This site on a bacterial RNA-directed DNA polymerase posed a problem of mixed chemistry. Its helices present aromatic and aliphatic side chains among charged ones, and the neighboring loops add several arginines and stretches of polar backbone. A binder has to cover the oily surface while accommodating the polar groups around it.

Target sequence: MNTDDPELALLRAEDRVLEIQTKLHRWARDDPHRQFGDLFNLVTDPAFLLVAWDRVRGNKGAKTAGVDGRTALSIVLRVGVEEFLDGLRASLKDRKFRPLPVRERMIPKPGGKLRRLGIATITDRVVQASVKLVLEPIFEADCAPRGADFTG

Starting design, a 93-residue minibinder: QSFFLNPDQIENVLGFFSSTNKSKIADELINIAKMVQSYLKSDDDDDEEAREKIKAKLDALYEKLQKEKLDEDVQIIISALFQMMWQELDENE

Structures and outcomes alike were computed from models of the interface, not measured by experiment.

## N6Y in the N-terminal loop

Evaluating N6Y predicted poorer binding to the target. The binder's Asn6 had rested against target Phe139, but the tyrosine variant could not be placed reliably. The larger ring may have been hard to accommodate, and the substitution was dropped.

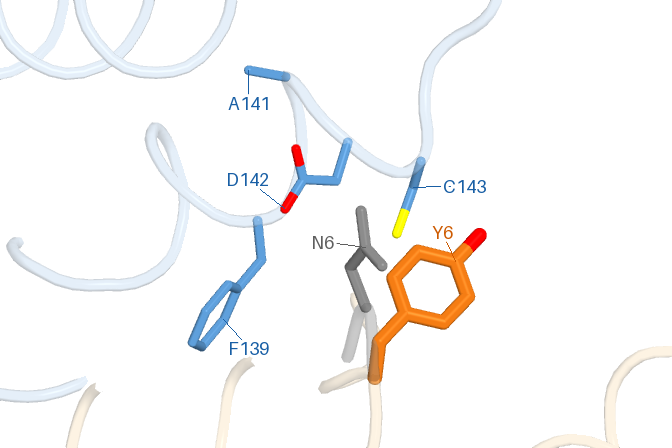
N6Y near target Phe139, Asp142 and Cys143, with the old side chain in gray, the new one in orange and target residues in blue. These views use one predicted model apiece and draw its polar contacts as dashes; only those that persist from model to model count as bonds in the text.

## Q75G in helix 4

The Q75G variant, set against the starting design, was predicted to be a roughly equivalent binder. Gln75 had hydrogen-bonded to target Arg98, whereas glycine only grazed target Pro99. The binder also shifted, bringing its Phe3 against target Glu136 and Phe139, which may have offset the lost bond. Gln75 was retained.

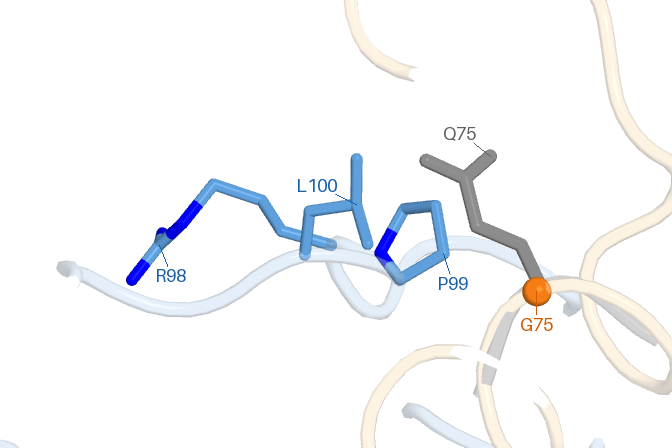
Q75G beside target Arg98, Pro99 and Leu100.

## D73M in helix 4

The D73M substitution reduced the predicted affinity. Asp73 had lain against target Phe40 and formed a salt bridge with target Arg95. Methionine cannot supply that charge pairing, a plausible reason for the loss, although the variant gave no dependable structure to inspect. Asp73 stayed.

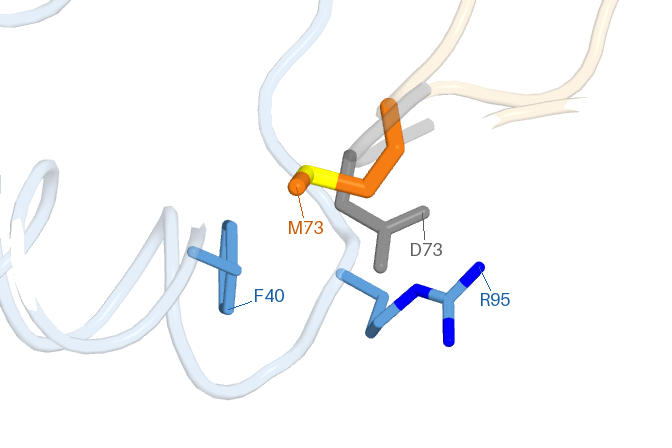
D73M with target Phe40 and Arg95.

## I76F in helix 4

I76F was expected to leave the binder less able to bind the target. Ile76 had nestled against target Phe40 and Phe97, and with phenylalanine the modelled binding arrangement became uncertain. Both side chains are hydrophobic, so the rigid ring was probably the wrong size or shape for the space. The substitution was not kept.

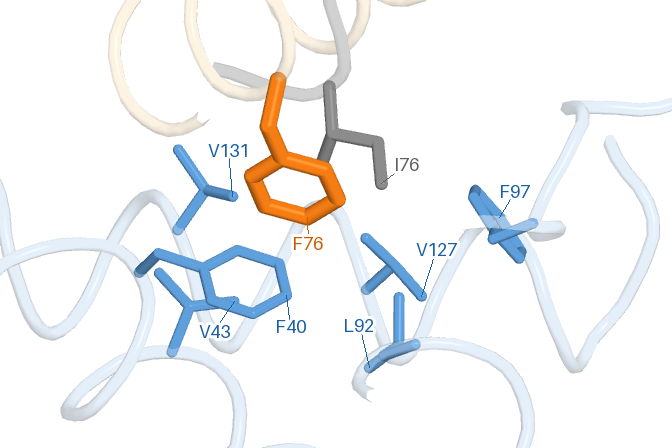
I76F among target Phe40, Leu92, Phe97 and Val127.

## E11M in helix 1

When E11M was introduced, the modelled complex was weaker. The binder's Glu11 had made no consistent contact with the target, and the variant had no trustworthy placement, so the contacts do not explain this result. Glu11 remained.

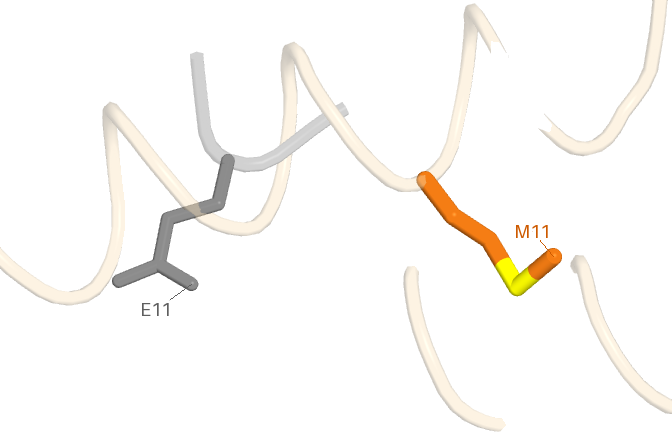
E11M laid onto the earlier design's pose, with no target residue close enough to draw.

## L81E in helix 4

Under L81E, the computed affinity fell sharply. Leu81 had sat against target Leu135 and Phe139, and no convincing complex emerged with glutamate there. Burying a carboxylate against those side chains would strip away its water without offering a polar partner, which probably explains the large loss. The starting design remained the best design so far.

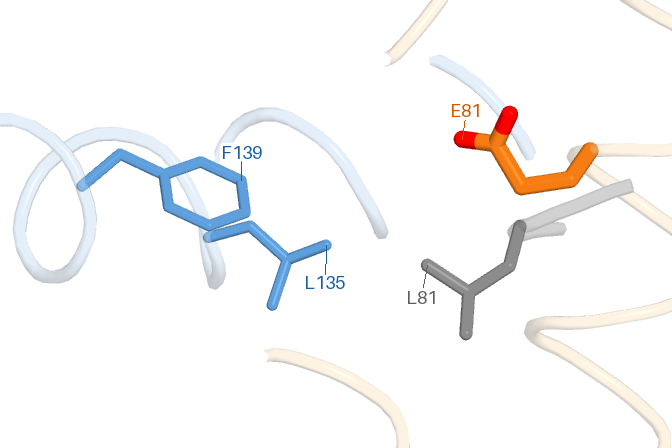
L81E facing target Leu135 and Phe139.

## E72S in helix 4

Modelling E72S suggested better binding to the target. Glu72 had contacted target Arg95 and Arg98, forming a salt bridge with the latter and a hydrogen bond to the backbone of target Lys96. Serine kept the Arg95 contact and bonded instead to the backbone of target Phe97. Elsewhere, binder Gln75 settled against Arg98, and binder Phe3 against target Glu136 and Phe139.

A short hydroxyl side chain apparently fitted this loop well enough to outweigh the lost salt bridge. E72S was carried forward in the new best design so far.

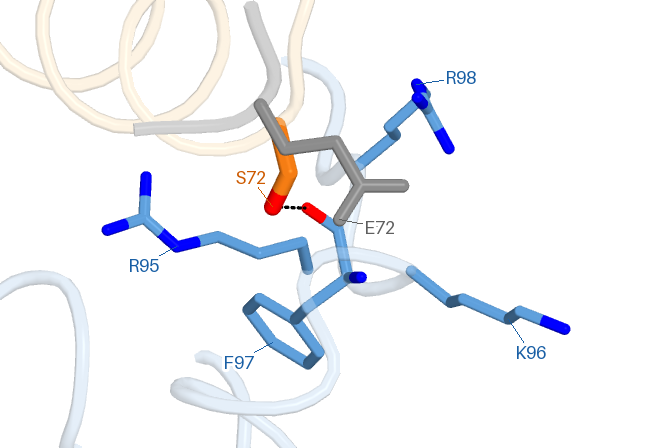
E72S alongside the target loop from Arg95 to Arg98.

## S72D in helix 4

Set against the best design so far, the S72D variant was predicted to be a much weaker binder. Aspartate still touched target Arg95 but lost serine's hydrogen bond to the target's Phe97 backbone. Target Arg98 also lost its contact with binder Gln75 and its hydrogen bond to the backbone of binder Leu70, while binder Val13 traded target Leu39 for Phe139.

An acid might seem suited to this basic loop, but a carboxylate cannot donate a hydrogen bond as serine can, and local geometry seems to have mattered more than charge. Ser72 stayed.

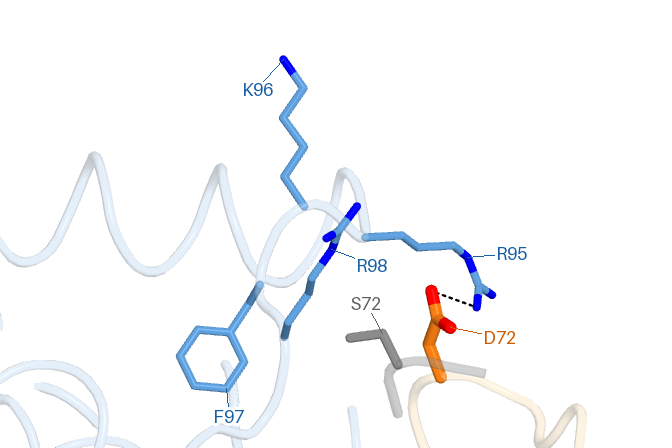
S72D with target Arg95, Lys96, Phe97 and Arg98.

## A80P in helix 4

The A80P substitution lowered the computed affinity. Proline touched target Val131 just as alanine had, and binder Val13 gained a contact with target Ile138. However, binder Ser72 lost its hold on target Arg95 and Phe97, and binder Leu70 its bond to target Arg98. Proline lacks the amide hydrogen that a helix relies on, so it may have distorted helix 4 and displaced these more distant contacts. Ala80 was retained.

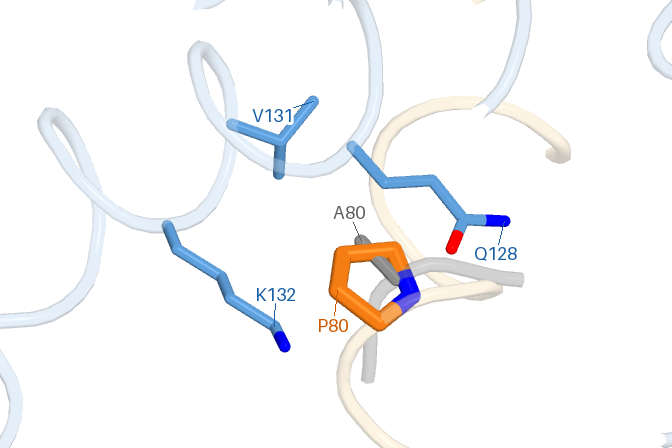
A80P near target Gln128, Val131 and Lys132.

## M84E in helix 4

M84E was predicted to leave the design less able to bind. Met84 had leaned on target Lys132, and glutamate turned that contact into a salt bridge. Binder Ala80 also reached target Gln128, while binder Val13 lost target Leu39. The new ion pair may not have repaid the cost of desolvating an acid and removing nonpolar surface near target Leu135 and Phe139. The substitution was set aside.

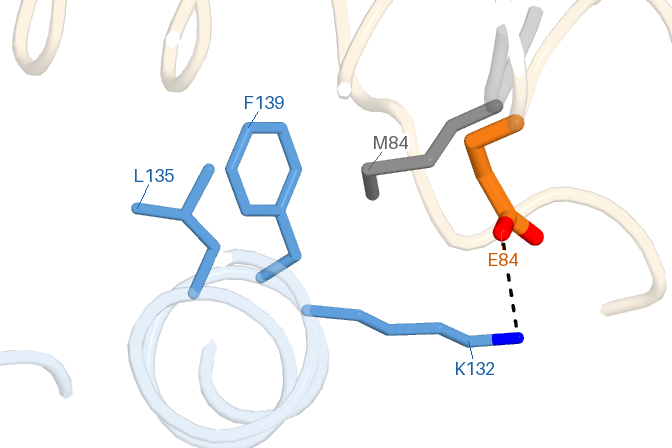
M84E beside target Lys132, Leu135 and Phe139.

## I76M in helix 4

With I76M introduced, the predicted complex was weaker. In the best design so far, Ile76 contacted target Phe40, Phe97, Pro99 and Val127. Methionine kept these and also reached target Leu92. Binder Phe4 gained target Cys143, but binder Ile77 lost target Val131.

The longer, more flexible chain may have been costly to order or may have disturbed its neighbor. Together with I76F, this suggested a pocket suited to the compact, branched isoleucine, which was kept.

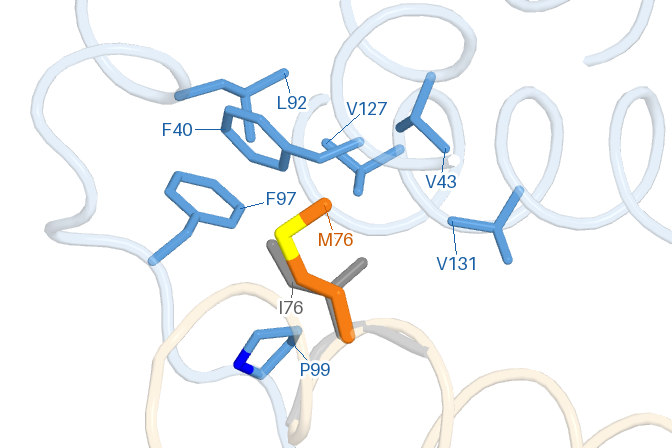
I76M among target Phe40, Leu92, Phe97, Pro99 and Val127.

## F4S in the N-terminal loop

Under F4S, the predicted affinity hardly moved. Phe4 had only brushed target Phe139, and serine made similarly faint contact with target Phe139 and Cys143. Binder Glu93 gained a salt bridge with target Lys109, while binder Asn12 lost contact with target His33. The ring appeared to contribute little, but removing it brought no advantage, and Phe4 stayed.

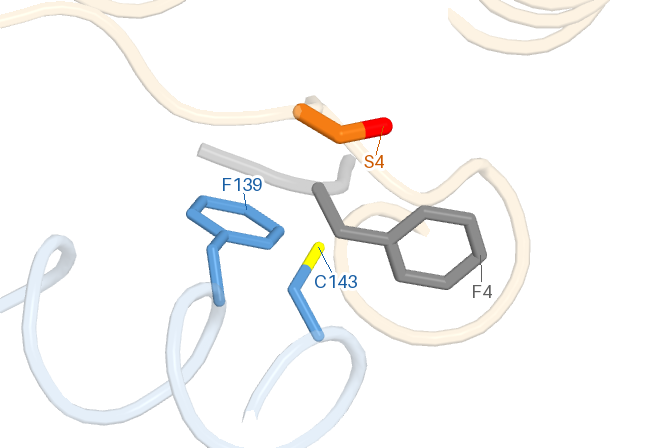
F4S near target Phe139 and Cys143.

## S72G in helix 4

Evaluating S72G predicted far poorer binding. Without the hydroxyl, the bond to the target's Phe97 backbone disappeared, and glycine scarcely reached either that residue or target Arg95. Binder Gln75 also came away from target Arg98, and binder Asn12 from target His33.

Small size alone was therefore unlikely to explain serine's advantage. Both glycine and aspartate lacked the hydrogen bond to the target backbone, and glycine may also have loosened the helix. Ser72 was retained.

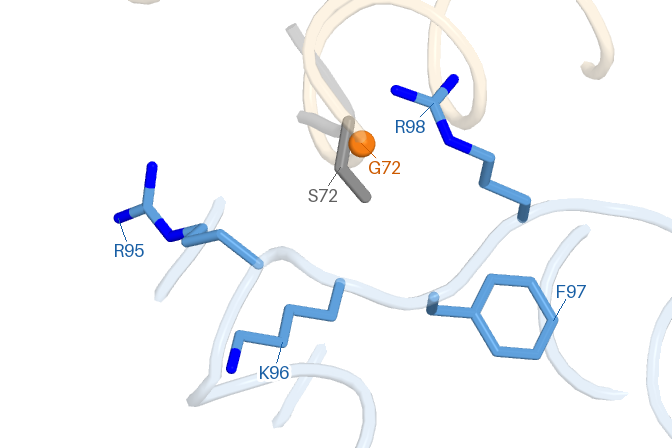
S72G next to target Arg95, Phe97 and Arg98.

## K55D in helix 3

The K55D variant, compared with the best design so far, was predicted to be a stronger binder. Neither lysine nor aspartate made a lasting contact with the target, and the only new contact was between binder Ser79 and target Leu100. Reversing the charge might have suited the target's basic residues at a distance, but the contacts do not establish a cause. K55D was carried forward with E72S.

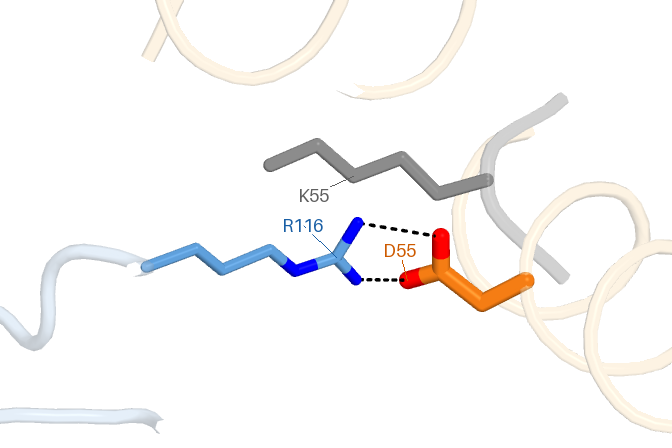
K55D with target Arg116.

## F17Y in the loop after helix 1

The F17Y substitution enhanced the predicted affinity. Phe17 had only skimmed target Phe40. Tyrosine lay against target Asp38 and hydrogen-bonded to it, as well as to the backbone of target Leu39 and Phe40. Adding a hydroxyl apparently turned a loosely engaged ring into a polar anchor.

That gain seems to have outweighed several costs: binder Asp73 now sat near the like-charged Asp38, binder Asn12 lost target His33, and binder Ile77 lost target Val131. F17Y was kept.

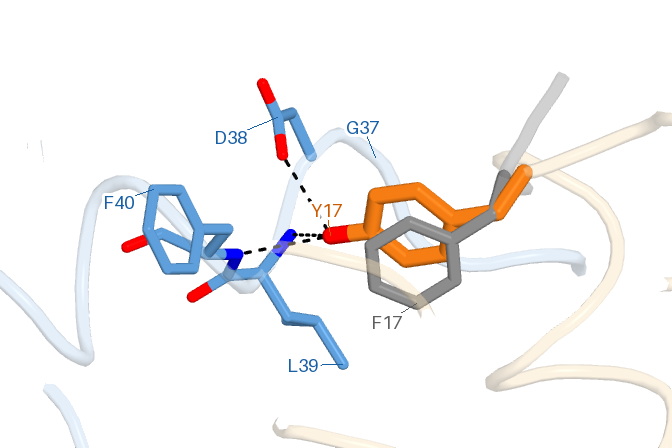
F17Y beside target Gly37, Asp38, Leu39 and Phe40.

## What the predictions favor

The best design overall combined E72S, K55D and F17Y. It was predicted to bind far better than the starting design, and its interface was modelled with confidence.

Final sequence: QSFFLNPDQIENVLGFYSSTNKSKIADELINIAKMVQSYLKSDDDDDEEAREKIDAKLDALYEKLQKEKLDSDVQIIISALFQMMWQELDENE

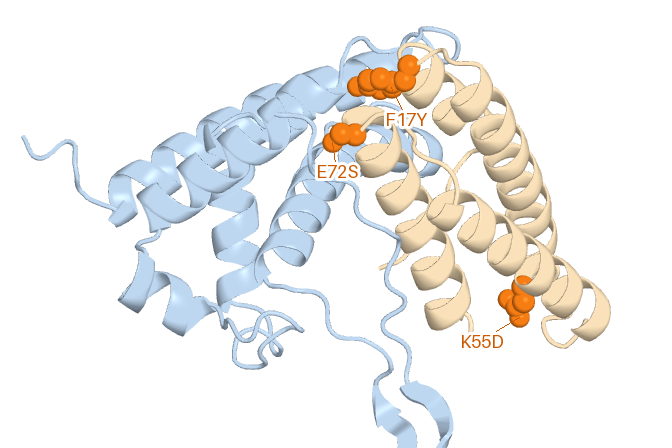
The final complex, with the target in pale blue, the binder in pale orange and the side chains changed by F17Y, K55D and E72S as orange spheres.

The predictions favor a closely fitted nonpolar face on binder helix 4: branched Ile76 against target Phe40 and Phe97, helix-friendly Ala80 against Val131, Leu81 against Leu135 and Phe139, and Met84 along Lys132. Binder Leu5, Ile10 and Val13 extended this surface, and binder Tyr62 and Trp86 covered target Pro101, though none of these five was varied.

Around that face, they favor hydroxyl groups that reach the target's backbone, as binder Ser72 and Tyr17 did, and an acid at binder position 73 to pair with target Arg95. They also favor Asp55, Asn6 and Glu11 in the binder over the alternatives tried, for less clear reasons. Binder positions 4 and 75 each tolerated a smaller residue.

The predictions argue against acids at binder positions 81 and 84, proline in the middle of helix 4, phenylalanine or methionine at 76, and aspartate or glycine at 72. At this site, they favor a good fit and hydrogen bonds to the target backbone over adding an acid simply because a basic residue lies beside it.